The target is zinc finger SWIM domain-containing protein 7 from Cacopsylla melanoneura.

Target sequence: MFLMQWQIKTAHFQKDFPITNNRTMDELVSSQNQIPMDCSSSSSQLAKALIERLHQEYLDTNEFSLDLLAALYHCFGNTFERALKQVDSKPLILYKSTAGQQLWKVQSSDDTSIYILPHVNFCKCEVYKYQVLQQNIELTCKHYLSAHLNYARKMYQVEQISDKTMRELLRTVYISPGYV

Starting minibinder sequence: QSELLRELRRIVPKLDPELKELFDRNIDDIVKRGPDSKPGRIFIKKLIGAAKFFLKEQEKEEAQQ

Folding the sequences together gives this model.
């Protein structure tokens, strides 16, 4: 149900740029490998439910309520604080392909780039690997959370790219020898 | 049963059916993994915070009807 509400909000943003029906991403995810860290788990769905409220509130009022910010702080703890520092320091870069796919680029503090799929609670960073996947004590990492904060606030730069470049980015970012 | 898990189970039944189902699945997962372990206790506290937020929001919406 929360994934459907998220899809509805994304579909509203996606009148010009469809997200869920891009065969390139679905083909890569379904045919090449697994994303073992995902997004279908109950804890990942909880993180997405909170993030969906974050998007809904900004759409409705152009701000986040103190109640929502307090809940995000309680649920994400230091991850939320780090995400807020990330949103202040570096802009989100939103890649859009000709076919309407989106891929979000977050710059890490060490200048490496981290790519986020909007609909998949997953990140390659060490915090996600260790605290989310292995220890099950965090719901997500600062990169995923900061990307959604900036997207909701419209604090991003759009870069148009070709469908070919998008496919190459998606293949390189999420399909690696360690996962294949 | 830990005190944290009892608190969570007191709040969750008050939520809308779809939210209740989501929290029940999370509770089941934590019980299987060990609700009294350090990671389990940390996660239950996060669940309590989220449940309280959704309940408060639900009550605001009902008051506006």
């Amino acid at each position: 149900m929360f994934l459907m509400q998220w899809q509805i909000k994304t579909a509203h943003f996606q009148k010009d740029f469809p997200i869920t029906n891009n065969r390139t991403m679905d083909e890569l995810v379904s045919s090449q490998n697994q994303i073992p860290m995902d997004c279908s788990s109950s804890s990942s769905q909880l993180a997405k439910a909170l993030i969906e409220r974050l998007h809904q509130e900004y759409l409705d009022t152009n701000e986040f309520s103190l109640d929502l910010l307090a809940a995000l702080y309680h649920c994400f703890g230091n991850t939320f604080e780090r995400a807020l520092k990330q949103v202040d320091s570096k802009p989100l870069i939103l890649y859009k392909s000709t076919a309407g796919q989106q891929l979000w680029k977050v710059q890490s503090s060490d200048d490496t780039s981290i790519y986020i799929l909007p609909h998949v609670n997953f990140c390659k960073c060490e915090v996600y690997k260790y605290q989310v996947l292995q220890q099950n004590i965090e719901l997500t990492c600062k990169h995923y959370l900061s990307a959604h904060l900036n997207y909701a606030r419209k604090m991003y730069q759009v870069e148009q790219i070709s469908d070919k470049t998008m496919r190459e980015l998606l293949r390189t970012v999420y399909i690696s020898p360690g996962y294949v | 049963q830990s005190e944290l898990l009892r608190e969570l189970r007191r709040i969750v039944p008050k939520l809308d059916p779809e939210l209740k189902e989501l929290f029940d699945r999370n509770i089941d997962d934590i019980v299987k993994r060990g609700p009294d372990s350090k990671p389990g206790r940390i996660f239950i506290k996060k669940l309590i915070g989220a449940a309280k937020f959704f309940l408060k929001e639900q009550e605001k919406e009902e008051a506006q009807q």

Every structure here, and every gain, loss or neutral effect, is a computational estimate rather than a measurement.

## Candidate 1: L22H

Problem: Is L22H, in the binder's second helix, predicted to improve, impair or maintain binding?

Solution: It likely impairs binding severely. The binder's Leu22 rests against target Gln45 and Leu46, and with histidine there the complex cannot be modelled reliably. A polar ring is probably a poor partner for the target's leucine. The starting design remains the incumbent, the best so far.

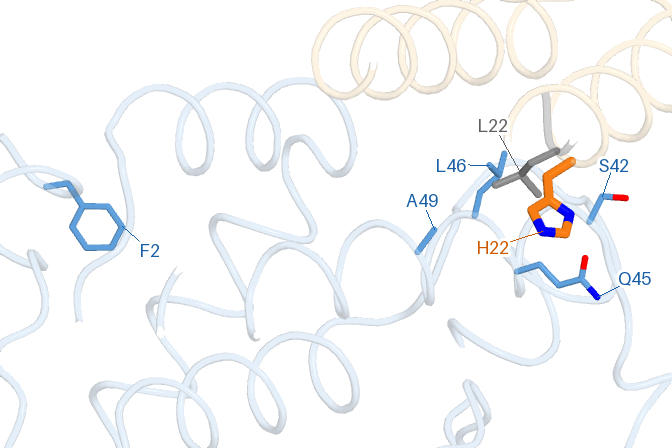
L22H near target Gln45 and Leu46, with the old side chain in gray, the new one in orange and target residues in blue. Each close-up shows one of several predicted models, with close polar atoms joined by dashes; the discussion ignores those that don't recur across predictions.

## Candidate 2: R25L

Problem: If R25L were made in the same helix, would predicted binding suffer?

Solution: Yes, it is expected to suffer. The binder's Arg25 hydrogen-bonds to target Gln45, whereas leucine has no polar group to offer and only grazes target Ser42. A new contact between binder Ala50 and target Leu46 evidently fails to compensate.

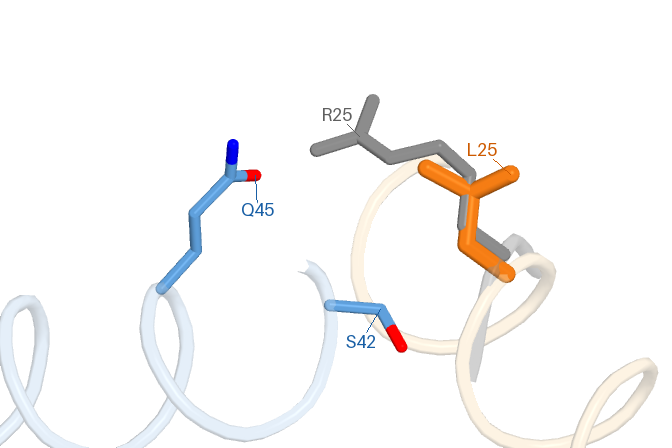
R25L beside target Ser42 and Gln45.

## Candidate 3: K46V

Problem: If we swap in K46V on the third helix, does the modelled binder hold on any differently?

Solution: Yes, its predicted hold is far weaker. The binder's Lys46 lies against target Cys75 and Glu138, hydrogen-bonding to the backbone of the former and forming a salt bridge with the latter. Valine yields no trustworthy binding arrangement, plausibly because it has neither the reach nor the charge.

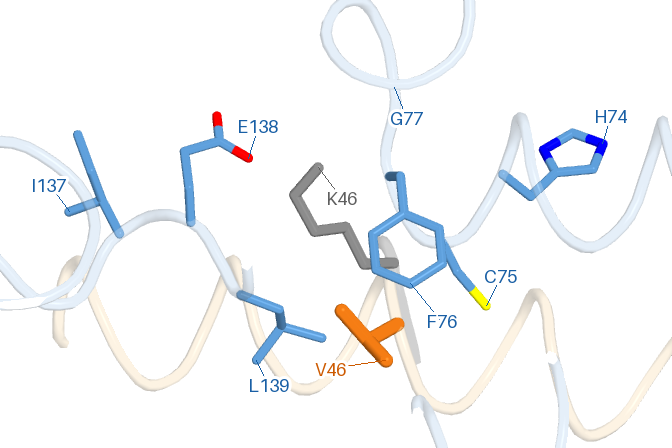
K46V with target Cys75, Glu138 and their neighbours.

## Candidate 4: G49A

Problem: How does G49A, in the third helix, alter computed recognition of the target?

Solution: Predicted recognition improves. The binder's Gly49 hardly reaches target His74 and Cys75, but alanine's methyl group settles against His74, and neighbouring binder Ala50 picks up target Leu50. Alanine may both fill a small gap and steady the helix, which it favors more than glycine does. This candidate becomes the incumbent.

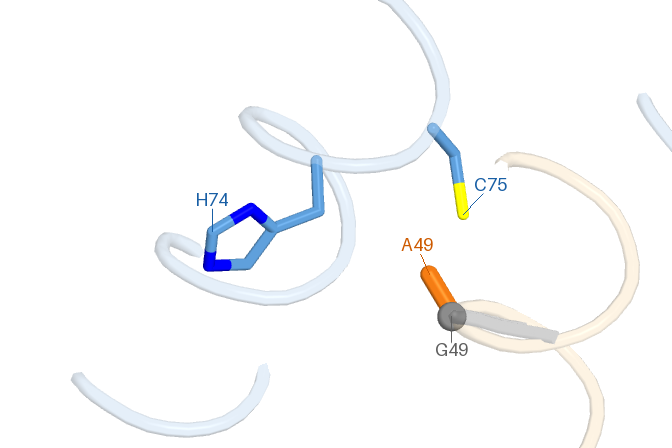
G49A next to target His74 and Cys75.

## Candidate 5: E57Y

Problem: What does E57Y, further along that helix, do to predicted affinity?

Solution: It raises it. The binder's Glu57 forms a salt bridge with target Arg53, but also sits near the like charge of the target's own Glu57. Tyrosine trades the bridge for packing against both residues and target Leu68. Removing repulsion while covering more surface probably explains the gain.

Elsewhere, binder Ala49 gains target Cys75 and binder Ala50 gains target Leu46. Binder Lys46 gives up target Cys75, hydrogen bond included, and leans more on target Glu138. The new incumbent carries G49A and E57Y.

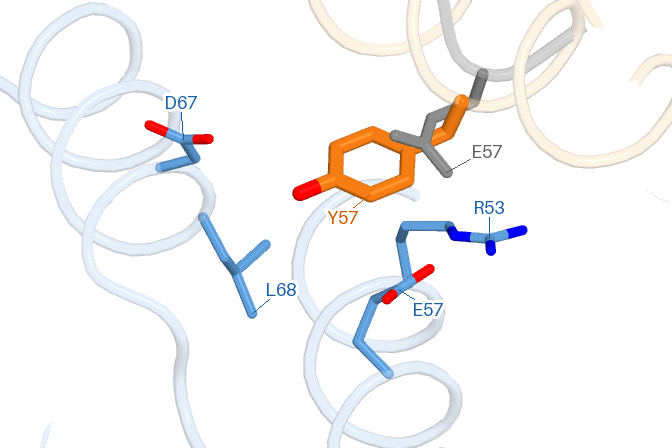
E57Y among target Arg53, Glu57, Asp67 and Leu68.

## Candidate 6: A49M

Problem: Should we expect A49M to strengthen, weaken or maintain binding?

Solution: It likely maintains binding. Methionine touches target His74 and Cys75, just as the binder's Ala49 does. There seems to be room for a longer, flexible side chain but no reward for it, so alanine stays.

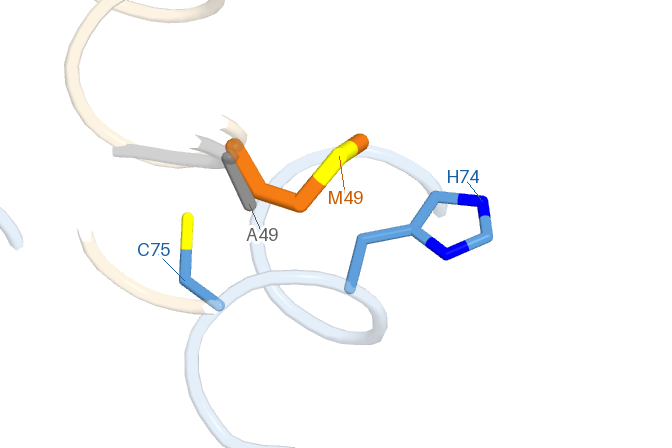
A49M against target His74 and Cys75.

## Candidate 7: A49R

Problem: Would modelled binding suffer with A49R at the same spot?

Solution: Yes, the prediction is weaker binding. Arginine keeps the contact with target His74 but drops Cys75, and binder Phe53 loses target Leu72. Since methionine is tolerated, the trouble may be arginine's bulky, charged tip rather than length alone.

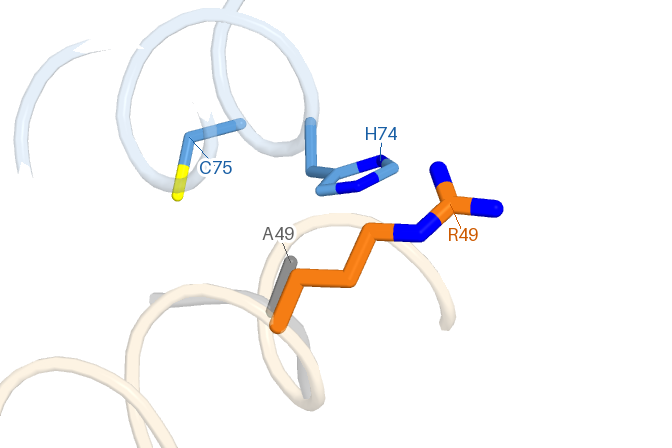
A49R beside target His74 and Cys75.

## Candidate 8: F54L

Problem: Does F54L, in the third helix, change the binder's predicted grip?

Solution: Yes, the modelled grip loosens greatly. The binder's Phe54 covers target Ala49 and Leu50, while the smaller leucine reaches only Leu50. Losses spread along the helix, including the contact of binder Pro39 with target Ile137. Being hydrophobic is apparently not enough here.

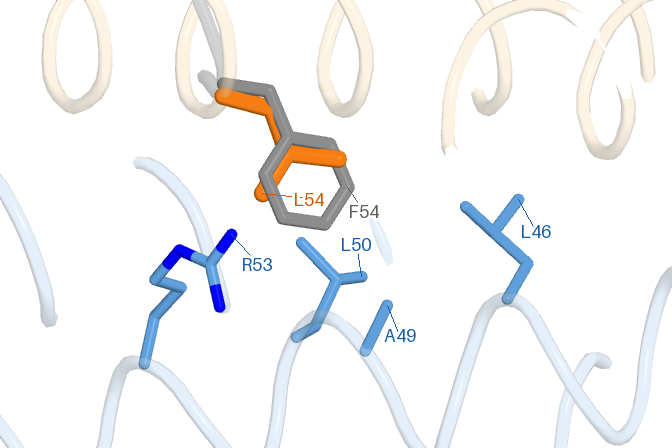
F54L facing target Leu46, Ala49, Leu50 and Arg53.

## Candidate 9: F54W

Problem: How does F54W affect recognition in the model?

Solution: Predicted recognition worsens sharply. Tryptophan keeps target Ala49 and Leu50 and adds Leu46, but binder Ala50 loses both of those leucines and binder Ala49 loses target Cys75. Binder Lys46 regains its hydrogen bond to target Cys75, to little avail. The larger ring may displace the helix, suggesting that this site suits phenylalanine's particular size and shape.

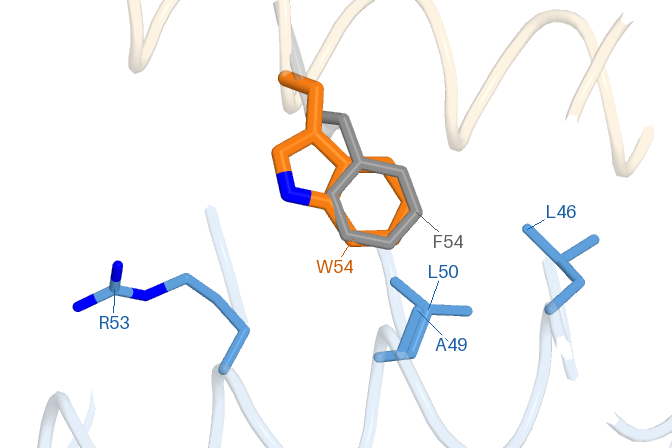
F54W facing target Leu46, Ala49, Leu50 and Arg53.

## Candidate 10: R25H

Problem: Back on the second helix, what does R25H do to computed affinity?

Solution: It reduces it. Like leucine, histidine loses binder Arg25's hydrogen bond to target Gln45 and merely brushes target Ser42. Contacts also reshuffle along the binder's third helix. Histidine can form hydrogen bonds, so the shared shortcoming of both replacements may be reach.

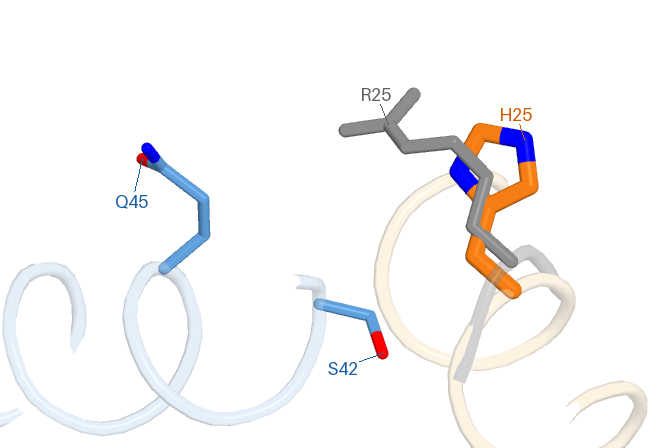
R25H near target Ser42 and Gln45.

## Candidate 11: K46Y

Problem: Is K46Y estimated to improve, impair or maintain binding?

Solution: It likely impairs binding badly. In the incumbent, binder Lys46 lies along target Ile137 and Glu138 and pairs with the glutamate's charge. Tyrosine gives no dependable model of the complex. A large neutral residue fails as the small one did, which points toward charge as the missing ingredient.

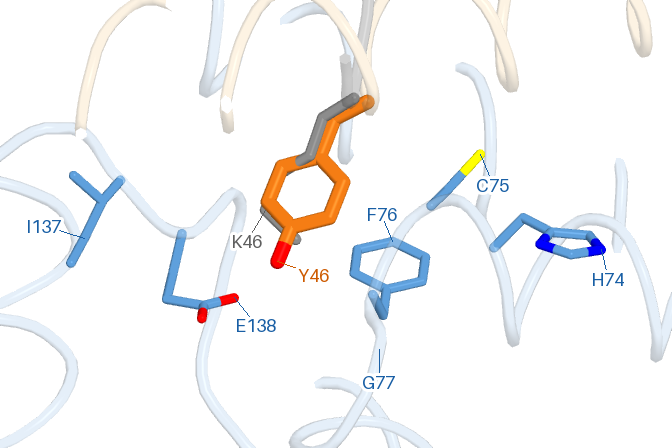
K46Y with target Ile137, Glu138 and nearby residues.

## Candidate 12: I30V

Problem: If I30V were made in the second helix, would computed binding suffer?

Solution: No, it is predicted to improve. Neither isoleucine nor valine at binder position 30 makes lasting contact with the target, so the contacts do not explain this result. Trimming a methyl group might adjust the binder's own packing. I30V joins G49A and E57Y in the incumbent.

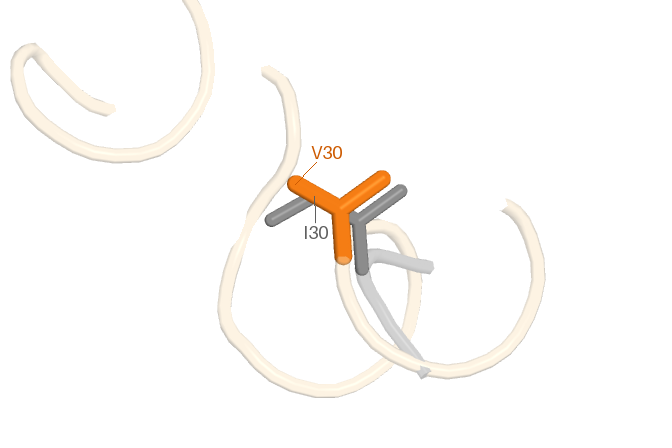
I30V, with no target residue close enough to be drawn.

## Candidate 13: Y57E

Problem: If Y57E restores the original glutamate, does the modelled binder hold on any differently?

Solution: Yes, its predicted hold weakens. The salt bridge to target Arg53 returns, but tyrosine's packing goes, and the glutamate sits near negatively charged target Glu57 and Asp67. Binder Arg25 also loses its hydrogen bond to target Gln45. A salt bridge in such acidic surroundings appears to be worth less than the ring.

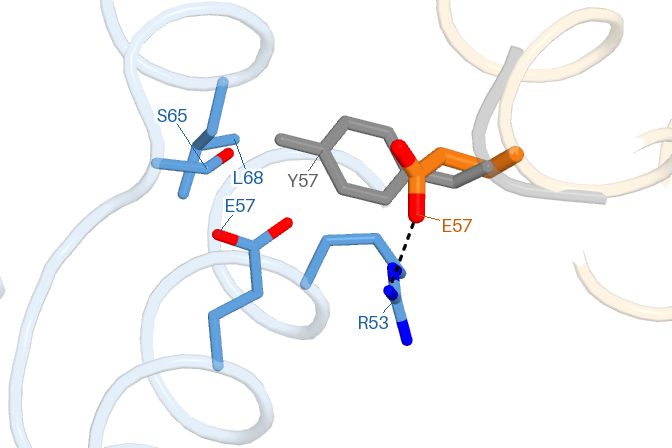
Y57E among target Arg53, Glu57, Ser65 and Leu68.

## Candidate 14: K46Y

Problem: How does K46Y alter predicted recognition now that the incumbent carries I30V?

Solution: It is again computed to be far worse. This time tyrosine can be placed, touching target Cys75, Phe76, Gly77, Ile137 and Glu138 and hydrogen-bonding to Glu138. That broader footprint comes without binder Lys46's salt bridge, and a neutral hydrogen bond seems a poor replacement.

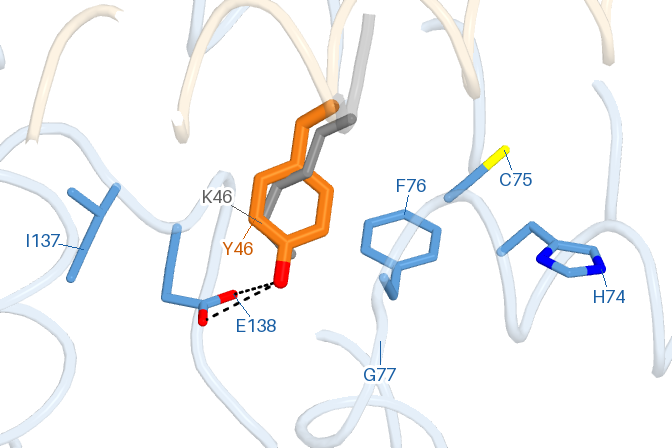
K46Y with target Cys75, Phe76, Gly77, Ile137 and Glu138.

## Candidate 15: F43M

Problem: What is F43M, early in the third helix, expected to do to affinity?

Solution: It leaves predicted affinity about the same. The binder's Phe43 touches target Ser43 and Leu139. Methionine keeps Leu139 and exchanges Ser43 for target Ile137, which binder Lys46 stops touching. A flexible hydrophobic chain apparently serves as well as a ring, and the incumbent keeps phenylalanine.

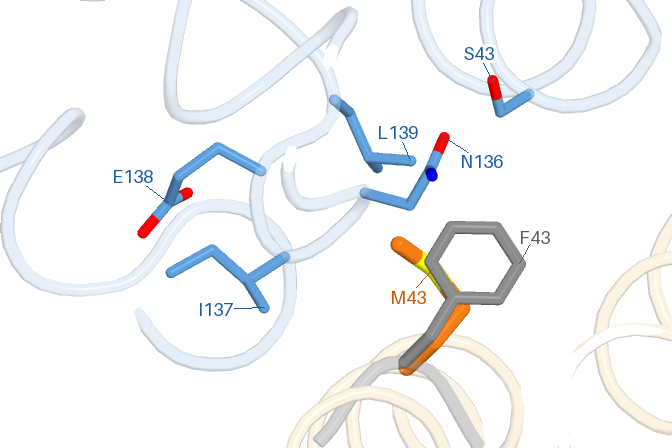
F43M near target Ser43, Ile137 and Leu139.

## Candidate 16: Q64A

Problem: Is Q64A, near the binder's C-terminus, predicted to help, hurt or maintain binding?

Solution: It likely maintains binding. Neither the binder's Gln64 nor its replacement engages the target consistently, so there is probably little to gain or lose. The substitution is not carried forward.

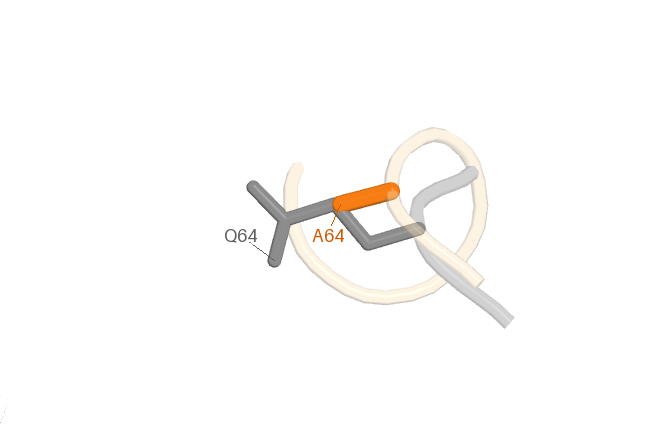
Q64A, with no target residue near enough to show.

## Candidate 17: D29S

Problem: Would D29S, in the second helix, make predicted binding suffer?

Solution: Yes, binding is expected to weaken. The binder's Asp29 hydrogen-bonds to target Ser42, which serine scarcely touches. Although still polar, serine is probably too short, and it lacks aspartate's strongly accepting carboxylate.

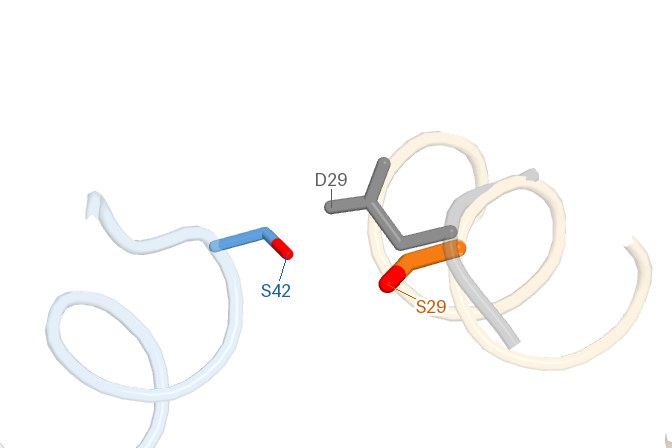
D29S beside target Ser42.

## Candidate 18: Y57P

Problem: With Y57P swapped in, does the binder's computed hold change?

Solution: Yes, it is predicted to lose much of its hold. Binder Tyr57 spans target Arg53, Glu57 and Leu68, whereas proline only skims Arg53. Binder Glu61 loses its salt bridge to that arginine, and binder Ala49 and Ala50 shed contacts too. Proline cannot donate a backbone hydrogen bond, so it probably distorts the helix as well.

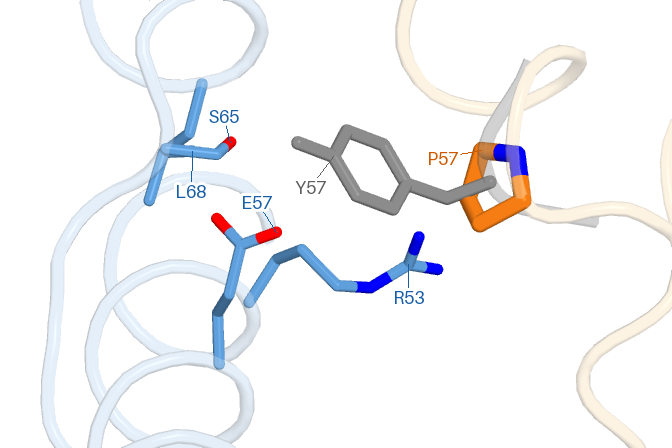
Y57P near target Arg53, Glu57, Ser65 and Leu68.

## What this target wants

The best design overall combines I30V, G49A and E57Y. Its interface is modelled with confidence, and it is predicted to bind far better than the starting design.

Final sequence: QSELLRELRRIVPKLDPELKELFDRNIDDVVKRGPDSKPGRIFIKKLIAAAKFFLKYQEKEEAQQ

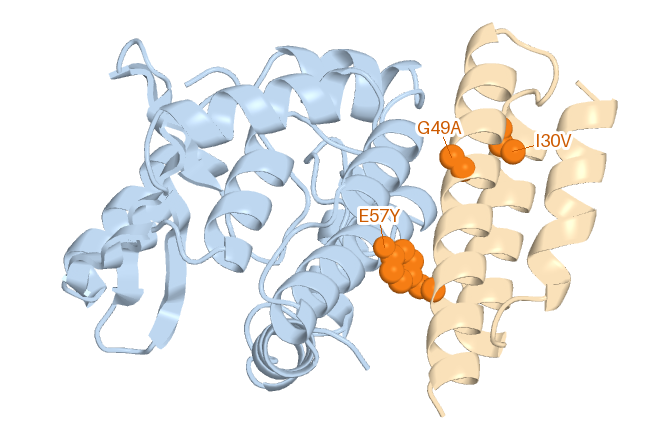
The final complex, with the target in pale blue, the binder in pale orange and the side chains that differ from the start as orange spheres.

On the binder's second helix, the predictions favor hydrophobic Leu22 against target Gln45 and Leu46, along with polar side chains long enough to reach their partners: Arg25 for target Gln45 and Asp29 for target Ser42. Valine is preferred to isoleucine at binder position 30, for reasons the contacts leave open.

On the third helix, they favor positively charged Lys46 opposite target Glu138, Phe54 over target Ala49 and Leu50, and Tyr57 across target Arg53, Glu57 and Leu68. Binder position 49 suits alanine or methionine, and position 43 accepts phenylalanine or methionine. Binder Asn26 hydrogen-bonds to target Ser42 and Ser43, and binder Phe53 fills a largely hydrophobic patch around target Leu50 and Leu68, though no candidate tests either.

In the binder, the predictions argue against histidine at 22, shorter side chains at 25 and 29, neutral ones at 46, glycine or arginine at 49, resizing the residue at 54, and glutamate or proline at 57. They favor close fit and well-placed charge over simply touching more of the target.